The starting design is a 94-residue minibinder that lays a four-stranded sheet against its target, a barstar (barnase inhibitor) domain-containing protein from Streptomycetaceae.

Target: MTATTVLDLQGVTTKSAFMERCAEQLRLPGWFGRNWDALYDCLTDLPDPERGGLRLVVRGWRDFAAAEPGEWRTARRVLAEAEAFHDPAVLPLRVVLEEPTNDPS

Starting design: SKIEKIAKKALDVYKKYDKKVKDIKIEDFDPPYSYLGEDPDNYEIYVWKLRNEGLVIRIIENLDKGDYEVEVKRIIEVVLEFDEDGNIISISIR

Here is the predicted structure of the unmutated complex.
């Protein structure tokens, strides 16, 4: 059974707040330096083989994408690179960018 | 380099305890890389990863103090077999 973890970015509008959410919600180690290289490094350790890997749901990302589109582009690249590191048949990391809920009108 | 020698030594020590990787050499790892930690701590982190085995060698240099912490980590699976009375009859690491 694949574990699921949520990275909730609601209200995040800066790289600093994004990194803090990652450190807190993904329980990153105390040496985590809050930069993209550190995040990549930590993400490739994140999948748990006892749980068949990890499914990472990234929620509420639109404020960050709007406020810092360049940093969001980098975040997506880092997530994709970490996702590709392991063979998915062996130790998957699956990143899901959750779409915002549409309010019907 | 000094950092590569530390990594090789750390791997050699670790291999004594993990038979699955006893034949792995530092040259089998993906090319190593390093990066700087940011405020509040002043670290440089050197990383070797063995793809698909979950084996990581990480050297964390404290640039203010000049000392090192070395981590060798493998994501492992422990398989326990039980008999019909609930006694453990085998333990294996994968």
């Amino acid at each position: 059974m694949t574990a699921t973890t949520v990275l909730d970015l609601q209200g995040v509008t800066t790289k600093s707040a994004f990194m803090e959410r990652c450190a807190e919600q993904l329980r990153l180690p105390g040496w985590f330096g809050r930069n993209w290289d550190a995040l990549y490094d930590c993400l490739t350790d994140l999948p748990d083989p006892e749980r068949g890997g990890l499914r990472l749901v990234v929620r509420g990302w639109r404020d960050f994408a709007a406020a810092e589109p360049g940093e969001w582009r980098t975040a997506r690249r880092v997530l994709a690179e970490a996702e590709a590191f392991h063979d998915p048949a062996v130790l998957p990391l699956r990143v899901v960018l959750e779409e915002p809920t549409n309010d019907p009108s | 380099s000094k950092i590569e020698k530390i990594a090789k030594k750390a791997l050699d020590v670790y291999k004594k305890y993990d038979k699955k990787v006893k034949d792995i050499k530092i040259e089998d790892f993906d090319p190593p890389y390093s990066y700087l930690g940011e405020d509040p701590d002043n670290y440089e982190i050197y990383v070797w990863k063995l793809r698909n085995e979950g084996l990581v060698i990480r050297i964390i240099e404290n640039l203010d103090k000049g000392d090192y912490e070395v981590e060798v980590k493998r994501i492992i699976e422990v398989v326990l077999e039980f008999d019909e009375d609930g006694n453990i009859i085998s333990i294996s690491i994968r």

Binder residues Y35, Y43, I45, R58 and I60 gather around target W31. The binder's K49, R58 and K73 form salt bridges to an acidic helix carrying target D41 and D45, while a binder loop reaches target F85 and V90. All structures and effects on binding here are computed, not measured. Mutated positions always belong to the binder.

## Design 1

Problem: Assume we change K to R at position 49, which contacts target D41, T44 and F85, and I to F at position 60, against target W31. Is binding predicted to drop?

Solution: Yes, it is predicted to drop. No reliable pose emerges, so contacts cannot tell us why.

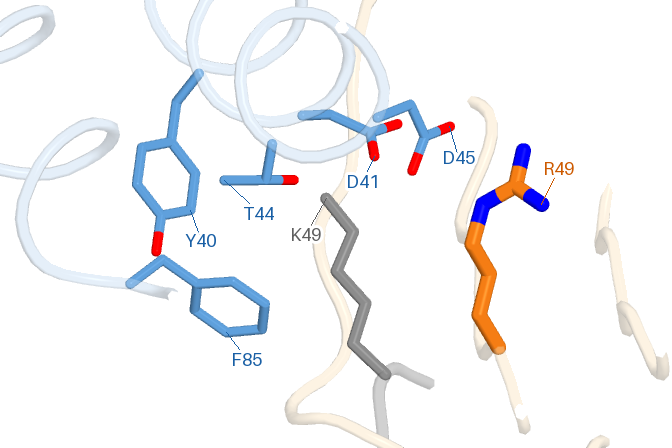
K to R at position 49, overlaid near target D41 and T44, with the old side chain gray, the new orange and target residues blue. Throughout, dashed lines are the polar contacts of just the one model drawn; the text goes by what most predictions agree on, which may be fewer bonds.

## Design 2

Problem: Positions 37, 73 and 75 meet target G33, D45 and P49, respectively. How would you describe the impact of G to N at 37, K to D at 73 and I to N at 75?

Solution: Negative, the prediction says, with no dependable pose. An acid replacing the salt-bridging lysine may repel target D45.

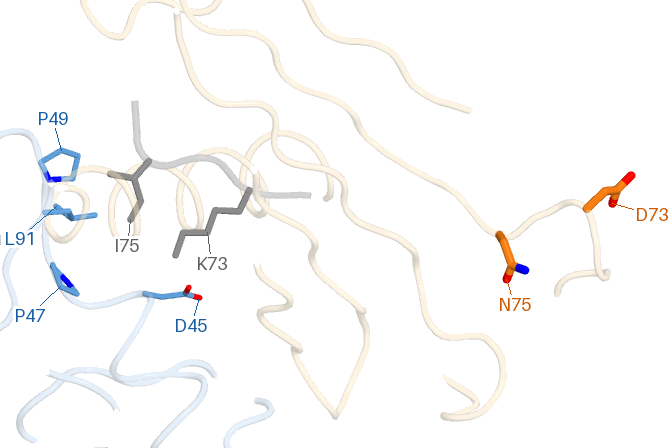
I to N at position 75 and K to D at 73, overlaid near target D45 and P49.

## Design 3

Problem: Consider K to R at position 49, I to F at 60 and K to D at 73, which touch target D41, W31 and D45, respectively. Does this raise, lower or preserve binding?

Solution: It lowers predicted binding. The placement is uncertain, and charge repulsion may again contribute.

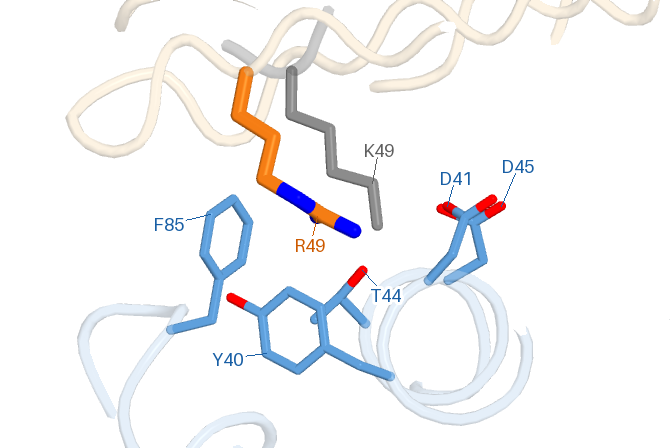
K to R at position 49, overlaid near target D41, T44 and D45.

## Design 4

Problem: Assume Y to W at position 43, E to S at 71 and I to M at 75. The first rests on target W31, the second grazes it, and the third meets target P49. Is binding predicted to drop?

Solution: Yes, a drop is predicted. Tryptophan might crowd target W31, but without a trustworthy pose that is a guess.

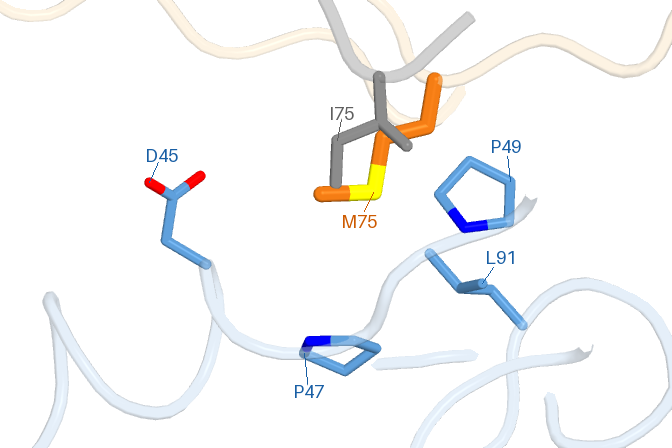
I to M at position 75, near target P49 and L91.

## Design 5

Problem: What is the impact of L to Y at position 36, V to K at 56 and I to N at 75? The leucine's backbone hydrogen-bonds to target N35, while the others lie against target D45 and P49.

Solution: Strongly positive, by prediction, and this becomes the working design. The binder shifts, and its Y36 and N75 make only light contact. Its K56 pairs with target D41 and D45 and hydrogen-bonds to T44, while binder K49 gives up its bonds there. A charge reaching both acids plausibly helps, though no mutation is isolated.

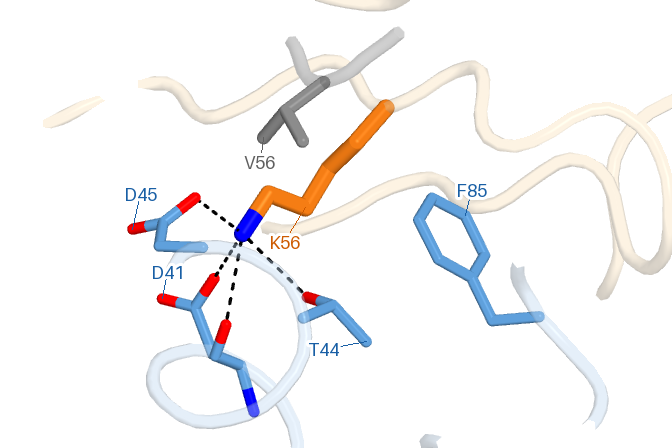
V to K at position 56, overlaid near target D41, T44 and D45.

## Design 6

Problem: Consider D to F at position 30, G to N at 37 and K to R at 49. The first has no steady contact, the second brushes target W31 and G33, and the third touches target Y40, T44 and F85. Does binding rise, fall or hold?

Solution: It is predicted to fall. Binder F30 reaches target F85, binder N37 bonds to target W31 and N35, and binder R49 pairs with target D41. But the pose shifts, and contacts lost by binder Y33 and Y35 may outweigh these gains.

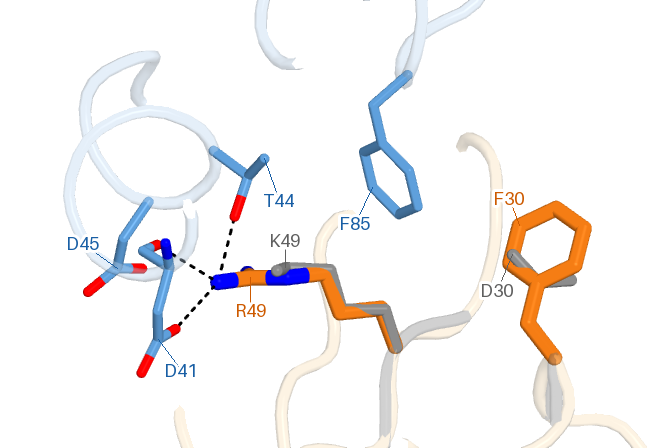
K to R at position 49 and D to F at 30, overlaid near target D41 and F85.

## Design 7

Problem: Assume K to R at position 49 and K to F at 73, whose lysines bond to the backbone of target Y40 and D45, respectively. Is binding predicted to drop?

Solution: Yes, the predicted drop is large. Binder F73 lies against target D45 without a hydrogen bond, and binder R49 joins K56 at target D41. Crowded positive charges and a nonpolar ring beside an acid could both cost something.

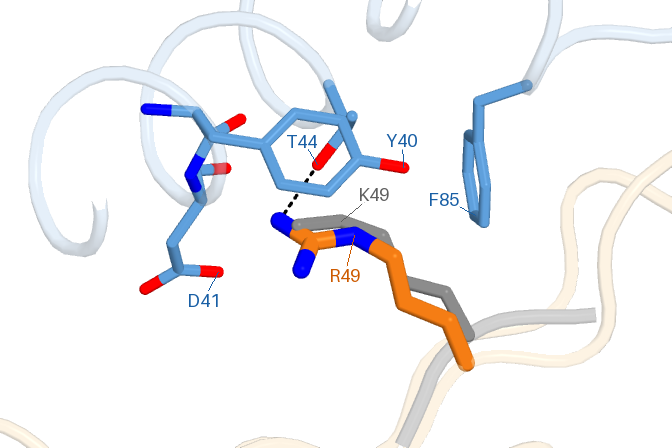
K to R at position 49, near target Y40, D41 and F85.

## Design 8

Problem: How would you describe the impact of G to N at position 37, K to R at 49 and K to V at 56? The glycine skims target W31 and G33, the first lysine contacts target Y40, T44 and F85, and the second bridges target D41 and D45.

Solution: Positive, by prediction, giving a new working design. In a shifted pose, binder R49 takes over both acids, and binder N37 hydrogen-bonds to target N35 and the W31 backbone. Binder R51 and N52 gain bonds to target F85 and H86. Comparison with design 6 suggests that arginine fits better without lysine at 56, although position 30 also differs.

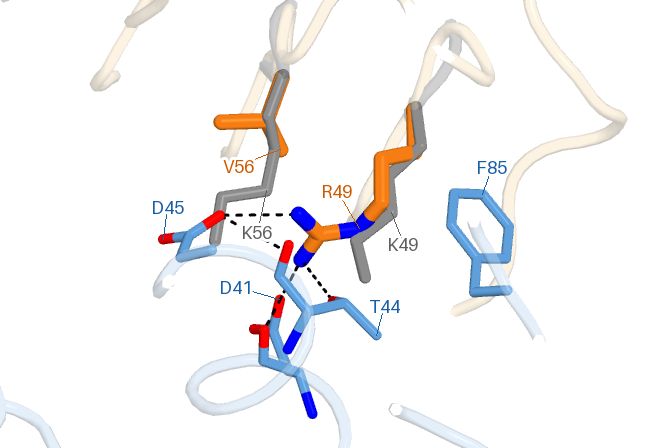
K to R at position 49 and K to V at 56, overlaid near target D41 and D45.

## Design 9

Problem: Consider D to F at position 30, E to S at 53 and K to F at 73, now in light contact with target F85, P49 and D45, respectively. Does this raise, lower or preserve binding?

Solution: It sharply lowers predicted binding, leaving no reliable pose. Removing a positive charge near target D45 may contribute.

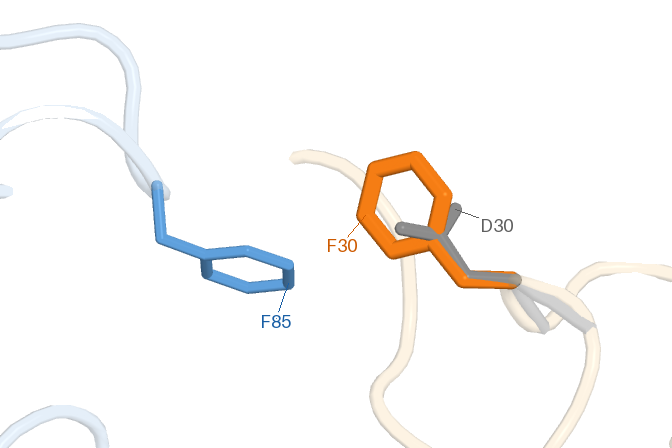
D to F at position 30, overlaid near target F85.

## Design 10

Problem: Assume D to Q at position 30, which grazes target F85, and Y to A at 33, which grazes target Y40 and D41. Is binding predicted to drop?

Solution: No, it is predicted to stay about level, and the working design stands. Binder Q30 settles against target F85, while binder A33 has no steady partner. The tyrosine seems dispensable here, unless the changes offset each other.

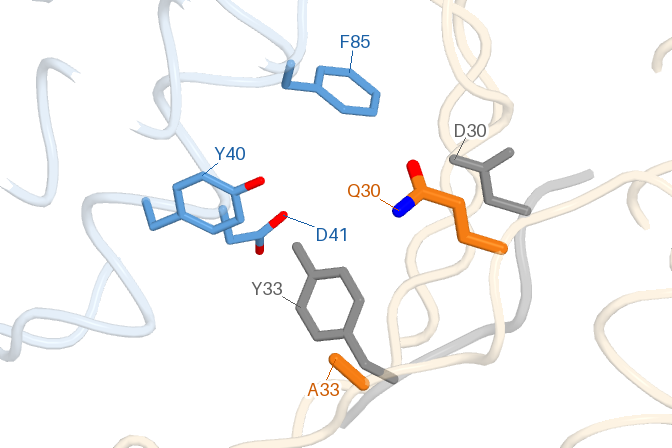
D to Q at position 30 and Y to A at 33, near target Y40, D41 and F85.

## Design 11

Problem: What is the impact of Y to F at position 33, N to F at 52 and R to K at 58? The tyrosine brushes target Y40, the asparagine bonds to target H86 and D87, and the arginine spans target W31, D41 and D45.

Solution: Strongly negative in the prediction, with the placement unresolved. Lysine may not match arginine's broad reach, and phenylalanine cannot supply asparagine's side-chain hydrogen bonds.

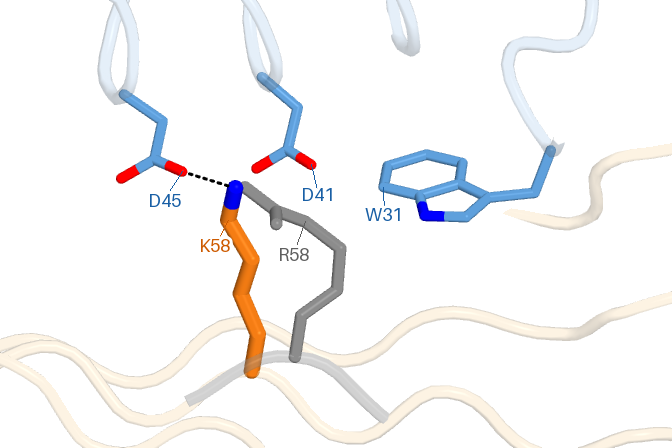
R to K at position 58, near target W31, D41 and D45.

## Design 12

Problem: Consider K to D at position 20, P to D at 40 and E to S at 53. These lightly touch the target at E50, the W31 loop and P49, respectively. Does binding rise, fall or hold?

Solution: Predicted binding falls steeply, with no dependable pose. Such faint contacts explain little, though extra acids may suit this acidic target poorly.

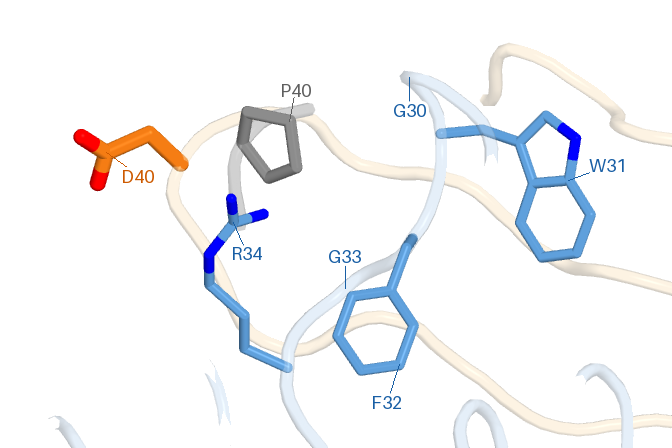
P to D at position 40, overlaid near target G30 through R34.

## Design 13

Problem: Assume Y to Q at position 33, E to A at 71 and R to I at 74. The tyrosine skims target Y40 and D41, the glutamate hydrogen-bonds to target W31, and the arginine pairs with target E50. Is binding predicted to drop?

Solution: Yes, it is predicted to drop. Binder A71 loses contact, while binder Q33 and I74 only brush target Y40 and P49. The lost polar interactions are a plausible cause.

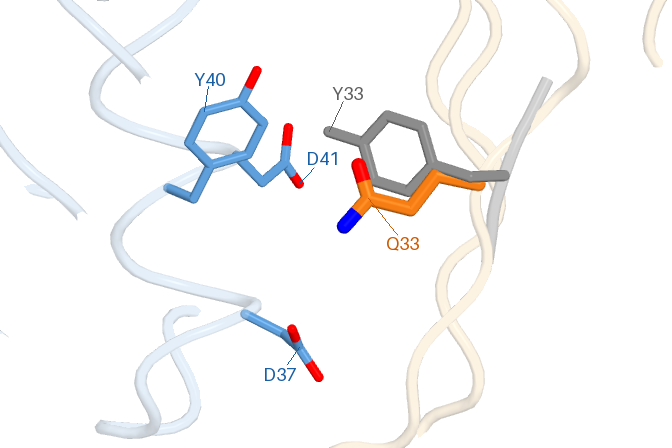
Y to Q at position 33, near target D37, Y40 and D41.

## Design 14

Problem: How would you describe the impact of R to P at position 49, which bridges target D41 and D45, and E to S at 71, which bonds to target W31?

Solution: Very negative, as computed, and no reliable pose remains. Proline removes the charge and probably disturbs the strand.

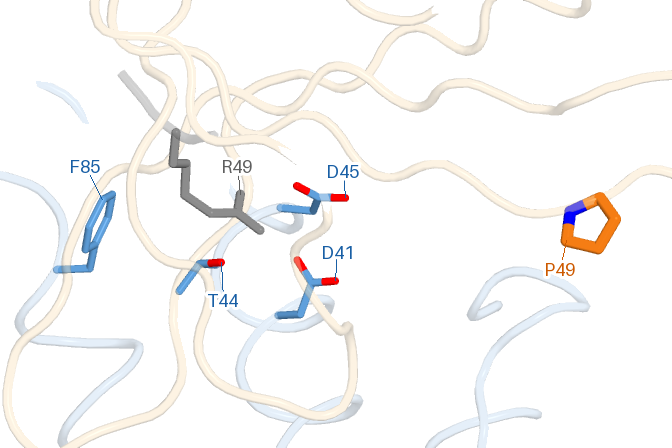
R to P at position 49, overlaid near target D41, T44 and D45.

## Design 15

Problem: Consider I to F at position 60, against target W31, and N to D at 87, which has no steady target contact. Does this raise, lower or preserve binding?

Solution: It raises predicted binding, and both mutations enter the working design. Binder F60 and P40 now press on target W31, while binder Y43 lets go. An aromatic ring may fit the tryptophan better in this setting, though it appears in the losing designs 1 and 3, and position 87 could contribute.

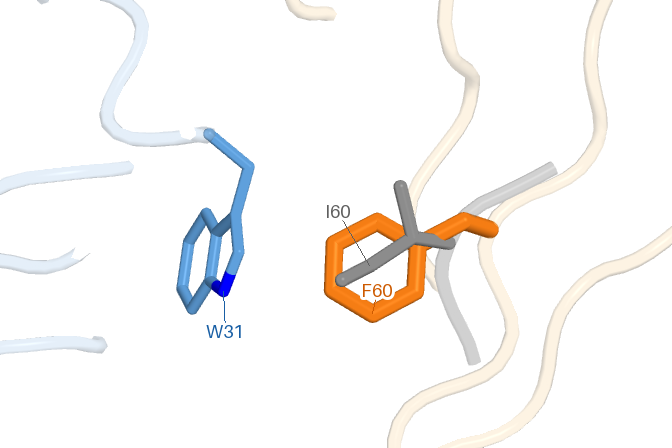
I to F at position 60, near target W31.

## Design 16

Problem: Assume Y to H at position 35, I to H at 45 and R to N at 58. The tyrosine covers target D37, A38 and D41, the other two touch target W31, and the arginine also bridges target D41 and D45. Is binding predicted to drop?

Solution: Yes, a steep drop is predicted, with no settled pose. Nonpolar packing and salt bridges probably suffer together.

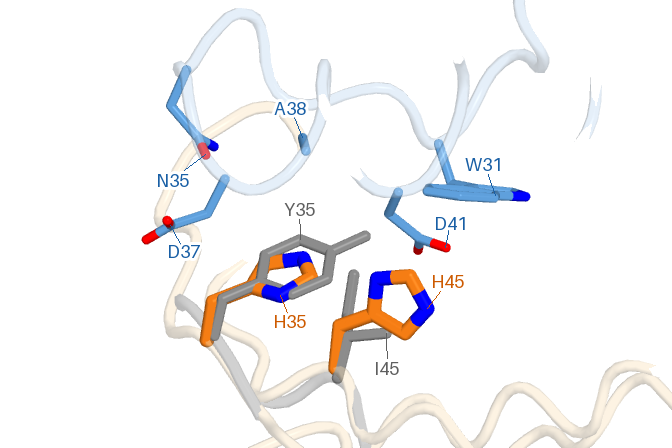
Y to H at position 35 and I to H at 45, overlaid near target W31 and D41.

## Design 17

Problem: What is the impact of Y to L at position 33, Y to L at 35 and Y to T at 36? In order, these rest on target Y40, hydrogen-bond to target D41 and graze target N35.

Solution: Strongly negative, by prediction, with an uncertain pose. Losing the ring and hydroxyl at 35 is a reasonable suspect, though it is not tested alone.

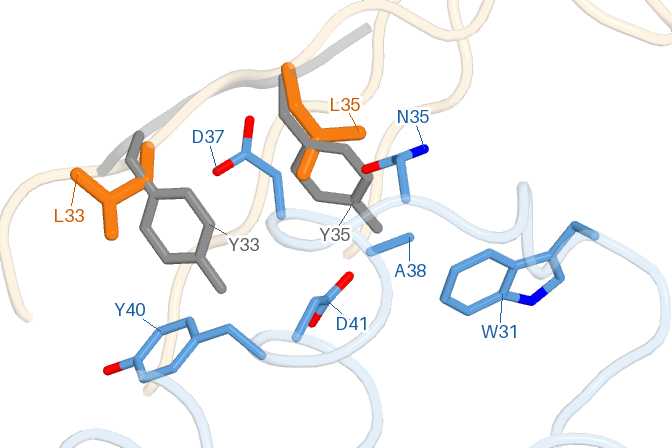
Y to L at positions 35 and 33, overlaid near target D37, Y40 and D41.

## What the target wants

The best overall is design 15, predicted to bind far better than the start, with a confidently modelled interface. It carries the new binder residues Y36, N37, R49, F60, N75 and D87.

Final design: SKIEKIAKKALDVYKKYDKKVKDIKIEDFDPPYSYYNEDPDNYEIYVWRLRNEGLVIRIFENLDKGDYEVEVKRNIEVVLEFDEDGDIISISIR

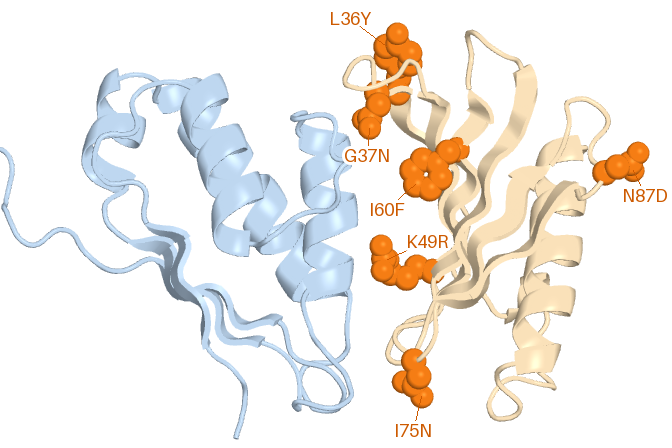
The final complex, with the target pale blue, the binder pale orange and side chains that differ from the start as orange spheres.

The predictions favor positive charge facing target D41 and D45, supplied by binder R49, R58 and K73, with binder Y35 adding a ring and a hydrogen bond along that helix. Around target W31 they favor nonpolar side chains, binder P40, I45 and F60, with N37 as a polar neighbor bonding to the target backbone. Binder R51 and N52 provide further hydrogen bonds along target F85 to D87.

They disfavor designs that put an acid or a ring at 73, proline at 49 or lysine at 56 beside binder R49, and those that replace binder Y35 or R58. These lessons come from grouped mutations, and context matters: binder R49 and F60 together lower predicted binding at the start, yet both belong to the best design.